# Shaping a minibinder against a cadherin domain of protocadherin-15

This site on a cadherin domain of human protocadherin-15 mixes exposed aromatic and aliphatic side chains with histidines and charges of both signs. A binder must cover the nonpolar groups while leaving the polar ones either a partner or access to water. The candidate here is an 88-residue helical minibinder.

Target sequence: TNSTYTVLVEENLPAGTTILQIEAKDVDLGANVSYRIRSPEVKHFFALHPFTGELSLLRSLDYEAFPDQEASITFLVEAFDIYGTMPPGIATVTVIVKDMNDYPPVF

Starting binder: SSSREEYEELVRTFRELARELADDGEAERIVAQFERTPEEFLREGDEEAAERARILFSWMQDFRDVLIDLVRARRARRARRARSSSHG

The two are predicted to dock like this:
């Protein structure tokens, strides 16, 4: 199955925070499902638990580190059959980083 | 030599690395990512459990390298701060 996830993450959320729950919707994968990040370049920022599908921060995201107003990170994750009998499901994840400094009077 | 022993050694390593990050109050959340493994994944002689254990260990080993990098970055920030207090 193909899915797209978009999540808004405030800058300075601490490491260890779960930001998204990925779930394969194909019932044929059942209890044999595992998850992994396909895009190695983001593994310094995110952890994806292979059995629960929870996506968590490994470090706080810094809005100021992005080159323009639209700070976002887009990457691929997959849900696969642990025995390799079925093609993997691919999903696109976009994490949008919210700049707290651009909205100083409100949390 | 068993899946349980390998798992426990990796968890010990992660806890040690996470202690370097504990100042931010985040170590427990990070370690919790690894402690959600059901006991059935660690049974010897269970072919299904063995396949799941292999996936878990591969993930934990990759993630260990990420944690090492995070600890190194934290150490570098501390050393830079210590050096900047001396006038050069």
């Amino acid at each position: 199955t193909n899915s797209t996830y978009t999540v808004l993450v405030e800058e300075n959320l601490p490491a260890g925070t779960t930001i998204l729950q990925i779930e394969a919707k194909d019932v044929d994968l059942g209890a044999n499902v595992s998850y992994r990040i396909r895009s190695p370049e983001v593994k310094h920022f995110f952890a994806l638990h292979p059995f629960t599908g929870e996506l968590s921060l490994l470090r706080s995201l810094d809005y100021e580190a992005f080159p323009d107003q639209e700070a976002s990170i887009t990457f691929l994750v997959e849900a696969f059959d642990i025995y390799g009998t079925m093609p993997p499901g691919i999903a696109t994840v976009t994490v949008i980083v919210k700049d707290m400094n651009d909205y100083p009077p409100v949390f | 030599s068993s899946s349980r022993e390998e798992y426990e050694e990796l968890v010990r390593t992660f806890r040690e690395l996470a202690r370097e990050l504990a100042d931010d109050g985040e170590a427990e959340r990070i370690v919790a990512q690894f402690e959600r493994t059901p006991e059935e994944f660690l049974r010897e002689g269970d072919e299904e459990a063995a396949e799941r254990a292999r996936i878990l260990f591969s993930w934990m080993q990759d993630f260990r390298d990420v944690l090492i990098d995070l600890v190194r970055a934290r150490r570098a920030r501390r050393a830079r701060r210590a050096r900047s207090s001396s006038h050069g």

All structures and outcomes are computed rather than measured, with each effect drawn from a comparison of predicted interfaces.

Binder helix 2 lies against target P14, A15, G16 and S56. Helix 4 runs from target Y83 and F51 across to target L58 and R59. Below, target residues are labelled as such, and all others belong to the binder. Each mutant is built on the running best and compared with it.

## Helix 4 and the basic edge

The first mutant is F34W+D62E. F34, in helix 2, has no steady target contact, and D62, in helix 4, only grazes target K43. Introducing the pair greatly lowers predicted affinity, and the starting design stays. The mutant cannot be placed on the target with confidence, so its contacts offer no explanation.

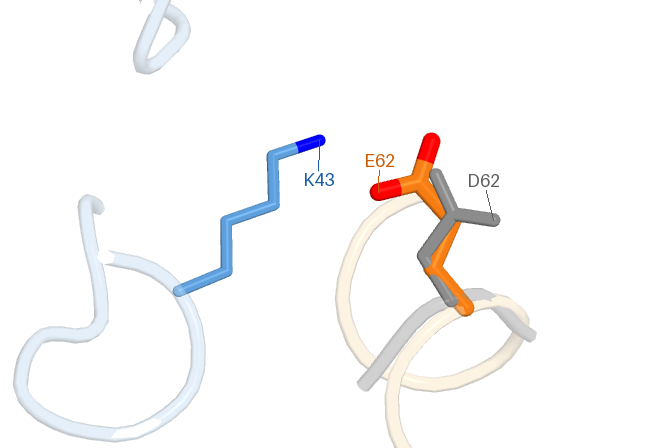
D62E near target K43, with the mutant laid onto the earlier design's pose, the old side chain gray, the new one orange and the target blue. Only one of the repeated predictions is pictured each time, with dashes for its possible hydrogen bonds; the description keeps to bonds found in a majority of the models.

D62E+A73E lengthens the same aspartate near target K43 and replaces A73, which lacks a steady partner farther along helix 4. Predicted binding moves upward, and this mutant becomes the running best. E62 forms a salt bridge with target K43, and E73 with target R59. V66 and D69 settle against target H44, while some packing elsewhere is lost. Matching acids to this basic edge probably helps, although their contributions cannot be separated.

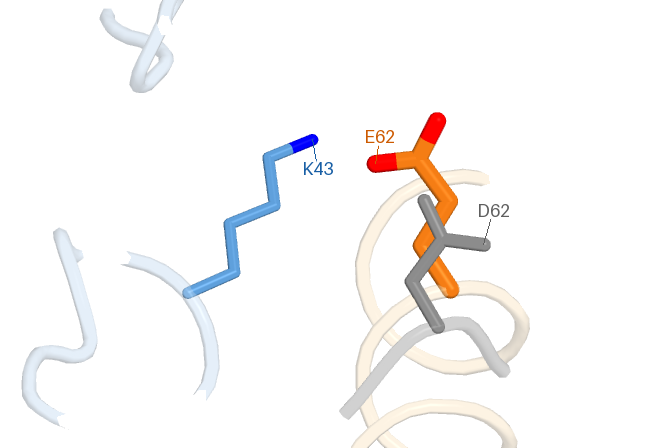
D62E beside target K43.

## The aromatic loops and the central strands

R52K alters a helix 4 arginine that hydrogen bonds to target N32 and rests on target F51 and I82. With this substitution, the running best is expected to be roughly matched as a binder, and R52 is kept. Lysine preserves the packing and hydrogen bonds to the backbone of target A31 instead, suggesting that either long, basic side chain can serve.

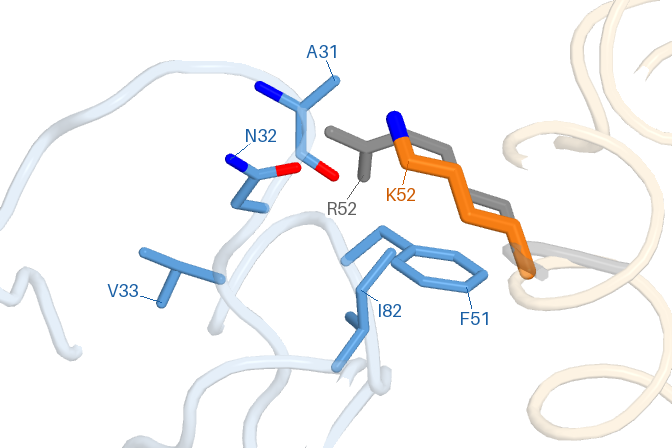
R52K among target A31, N32, V33, F51 and I82.

In Q33R+E51R, the original helix 2 glutamine hydrogen bonds to target S56 and, through its backbone, to target H49. E51, in helix 4, lies against target Y83. Following these substitutions, the binder is predicted to bind more weakly, and both are dropped. R33 contacts target H49 and forms a salt bridge with target E54, while R51 stays on target Y83. The new bridge may not repay the lost hydrogen bonds, or the charge reversal at binder position 51 may be costly.

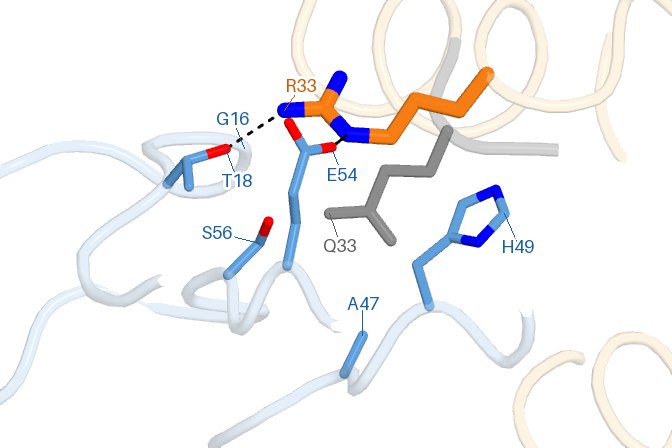
Q33R with target G16, T18, A47, H49, E54 and S56.

Q33L changes only that glutamine, the hydrogen-bonding partner of target H49 and S56. Introducing it raises predicted affinity, and L33 joins the running best. Leucine packs against target G16 and S56. Elsewhere, W59 gains contact with target H49 and F63 with target F46, while L56 leaves target F51. Glycine and serine present a shallow surface, which leucine can plausibly cover without the cost of stripping water from a polar side chain.

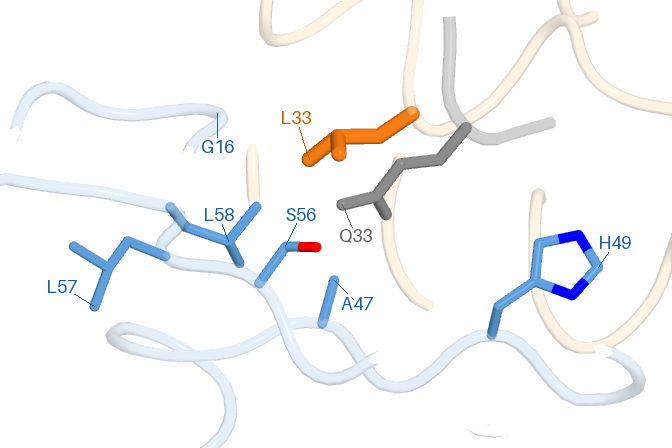
Q33L with target G16, A47, H49, S56, L57 and L58.

R36E+E62D+F63Q spans a loop and helix 4. R36, in the loop, pairs with target E54, E62 pairs with target K43, and F63 covers target F46, A47 and L58. Modelled binding moves upward, and all three substitutions are carried forward. E36 hydrogen bonds to target H49, but D62 has no steady partner and Q63 only brushes target A47 and L58. F41 also loses target F51, and R52 loses target N32 and I82. The new hydrogen bond may contribute, but contacts alone do not explain the gain.

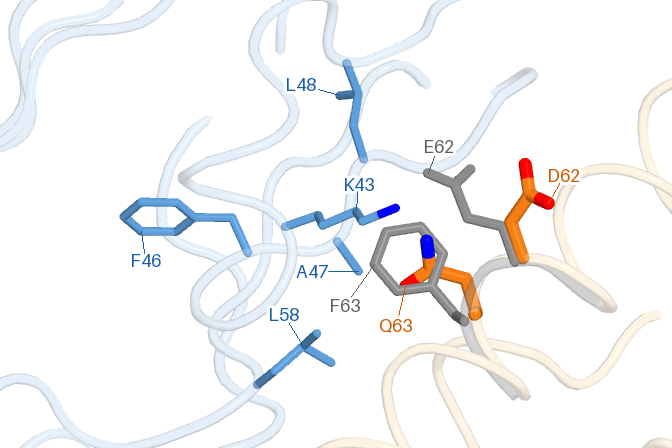
F63Q and E62D with target K43, F46, A47, L48 and L58.

## Helix 2 and the interface rim

F34W enlarges a helix 2 side chain that just reaches target L58. Against this mutant, the running best is expected to remain the better binder, so F34 stays. W34 packs against target L58 and F41 regains target F51, but E26 loses its hydrogen bond to the backbone of target A15. The bulkier indole may disturb how helix 2 sits.

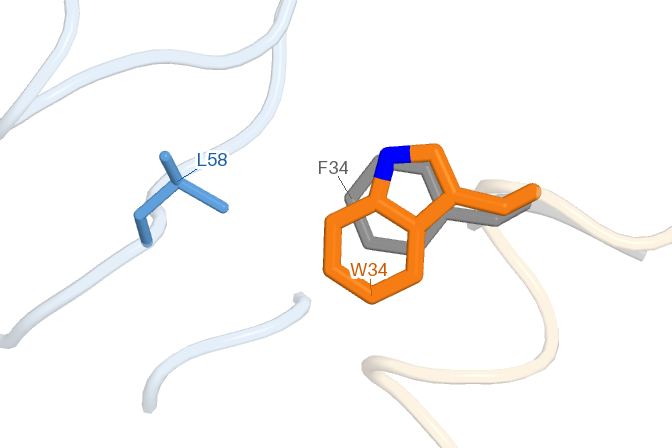
F34W beside target L58.

F34W+D46S+E51R alters the phenylalanine near target L58, a loop aspartate without a steady partner, and the glutamate on target Y83. Following these substitutions, predicted binding is weaker, and none is kept. W34 skims target L58, S46 remains unengaged, and R51 adds a hydrogen bond to the backbone of target I82. T37 replaces E36 as the hydrogen-bonding partner of target H49. Since F34W is unfavorable alone, it could account for the decline.

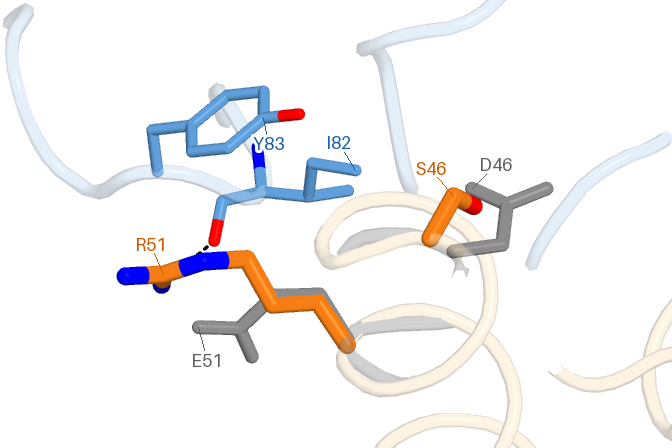
E51R and D46S with target I82 and Y83.

F34W+E48V+V66I combines the same ring substitution with two in helix 4. E48 lightly touches target A31, N32, I82 and Y83, and V66 rests against target K43 and H44. Introducing the set lowers predicted affinity, and the running best stands. I66 keeps valine's partners, V48 remains peripheral, W34 has no steady contact, and E26 loses its packing on target P14. Tryptophan may again be responsible, leaving the other substitutions hard to judge.

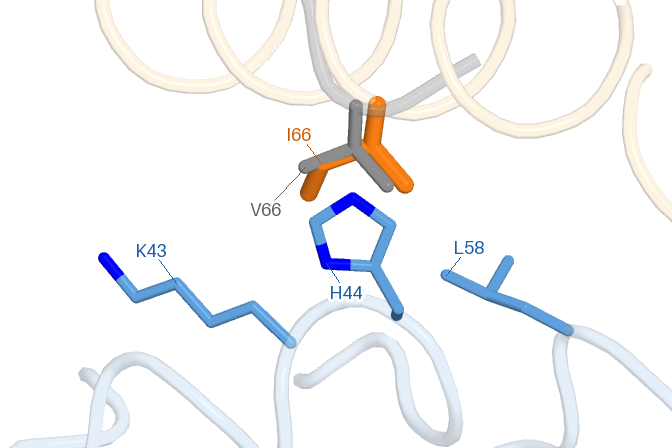
V66I with target K43, H44 and L58.

## The middle of helix 4 and its surroundings

In E48V+D62E+Q63L, the original residues are all loosely engaged: E48 near target N32 and Y83, D62 without a steady partner, and Q63 at the edge of target A47 and L58. Computed binding moves downward, and the mutant is set aside. Yet E62 restores the salt bridge to target K43 and L63 packs against target A47 and L58, while V48 makes only glancing contact. These contacts do not account for the loss.

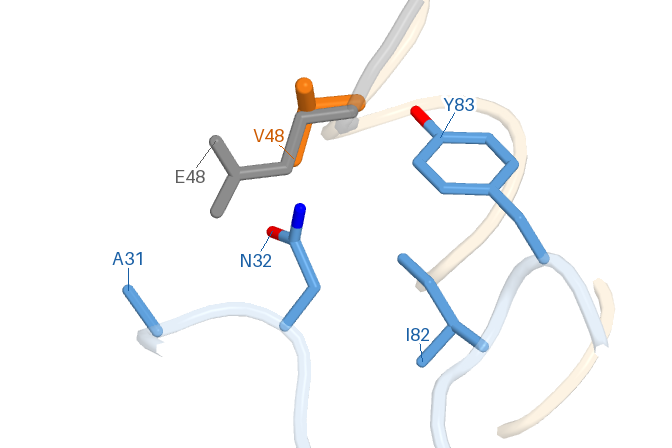
E48V with target A31, N32, I82 and Y83.

W59Y replaces a tryptophan that lies across target L48, H49 and P50 and hydrogen bonds to the backbone of target L48. The running best is predicted to be the better binder and keeps W59. Tyrosine covers the same residues but loses the hydrogen bond. The likely reason is geometric: its hydroxyl cannot sit where the indole NH does.

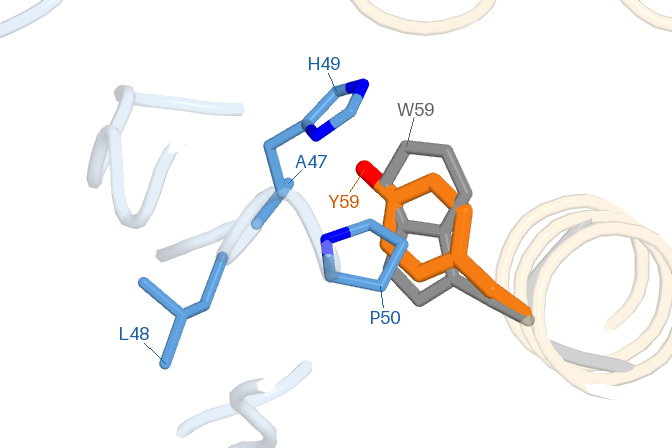
W59Y against target A47, L48, H49 and P50.

D24E+D62E+Q63L lengthens two aspartates without steady target contacts, in helices 2 and 4, and replaces the glutamine bordering target A47 and L58. Following these substitutions, the binder is predicted to bind far more weakly, and all are discarded. No reliable bound arrangement emerges to explain why. D62E+Q63L is now common to two weaker predictions, although other substitutions accompany it in both.

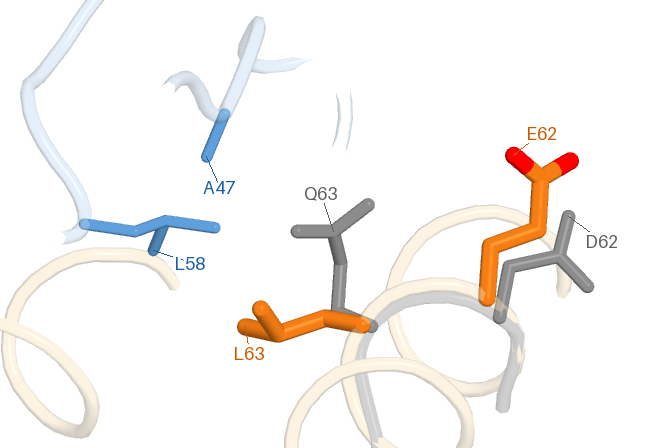
Q63L and D62E with target A47 and L58, the mutant laid onto the earlier design's pose.

## The flanks of the interface

D24E+F34W+R52K changes the unengaged helix 2 aspartate, the phenylalanine near target L58, and the arginine on target F51. Introducing them lowers predicted affinity, so the running best is unchanged. Neither E24 nor W34 holds a target contact, K52 lies against target F51 and I82, and E36 loses its hydrogen bond to target H49. F34W is a plausible cause, since R52K alone is about neutral in an earlier background.

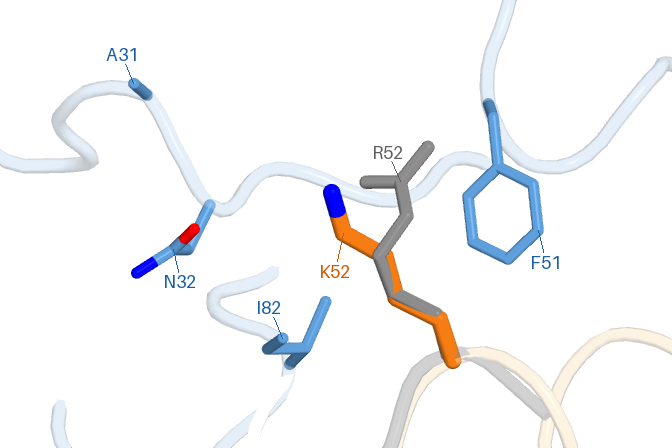
R52K with target A31, N32, F51 and I82.

E51R+L56A+L70I runs along helix 4, where E51 touches target Y83, L56 again touches target F51, and L70 touches target H44. Modelled binding moves sharply downward, and nothing is carried forward. R51 adds a hydrogen bond to the backbone of target I82, A56 still reaches target F51, and I70 shifts to target L58. Alanine buries less surface and β-branched isoleucine suits a helix less well than leucine, so either may contribute, as may the charge reversal.

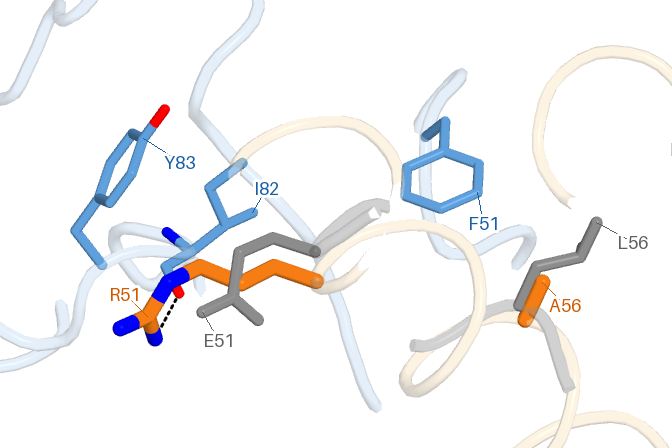
E51R and L56A with target F51, I82 and Y83.

E51V+R52E+V66Y replaces the glutamate on target Y83, the arginine on target F51, and the valine on target K43 and H44. The running best is expected to be by far the better binder and is retained. V51 contacts target I82 and Y83, E52 stays on target F51, and Y66 trades target H44 for target P40. E26 also loses target P14. The large ring may shift the binder, though reversing the charge at binder position 52 could also matter.

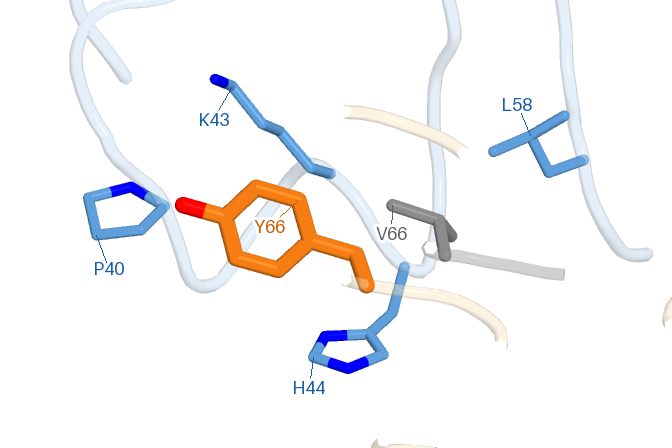
V66Y with target P40, K43, H44 and L58.

R52M+V66Q+E73D alters the arginine on target F51, the valine on target K43 and H44, and the glutamate paired with target R59. Following these substitutions, computed binding is weaker, and the mutant is dropped. M52 retains target F51, and Q66 touches target K43 and hydrogen bonds to target H44. D73 loses the salt bridge, probably because aspartate is too short, which may explain part of the decline.

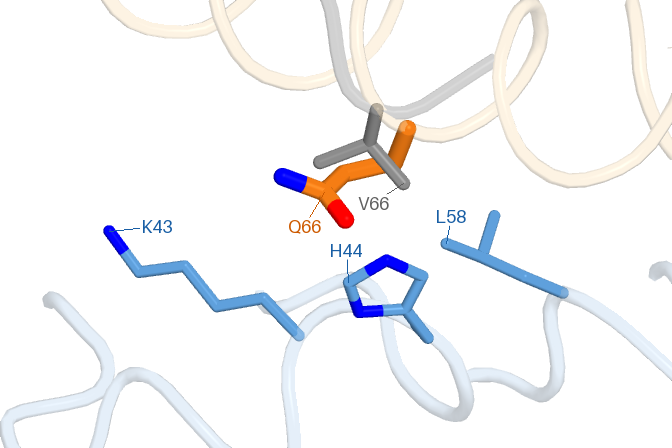
V66Q with target K43, H44 and L58.

## The whole interface

The best design overall carries Q33L+R36E+F63Q+A73E, with binder position 62 back at aspartate. It is predicted to bind far better than the starting design, and its interface is modelled with confidence.

Final binder: SSSREEYEELVRTFRELARELADDGEAERIVALFEETPEEFLREGDEEAAERARILFSWMQDQRDVLIDLVRERRARRARRARSSSHG

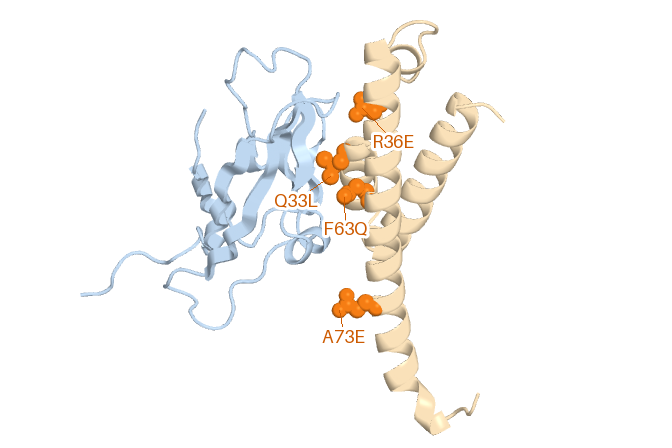
The final complex, with the target pale blue, the binder pale orange and side chains that differ from the start as orange spheres.

The predictions favor a central tryptophan at binder position 59, which both covers target L48 to P50 and donates a hydrogen bond to the target backbone. They also favor leucine at position 33, over target G16 and S56. Single substitutions support both choices.

Around this center, the favored design places I55, L56 and a long side chain at position 52 on target F51, with E47 and E51 on target Y83. E26, R29 and I30 hold the target's P14 to G16 loop. Combined substitutions suggest, less firmly, glutamate at position 73 to reach target R59, glutamate at 36 beside target H49, glutamine at 63, and compact valine at 66 alongside L70 on target H44.

The predictions argue against tryptophan at binder position 34 and tyrosine at 59. E51R, L56A and V66Y also warrant caution, although each appears only in combination. Nor do they favor adding contacts for their own sake: a salt bridge to target K43 accompanies both stronger and weaker predicted binding.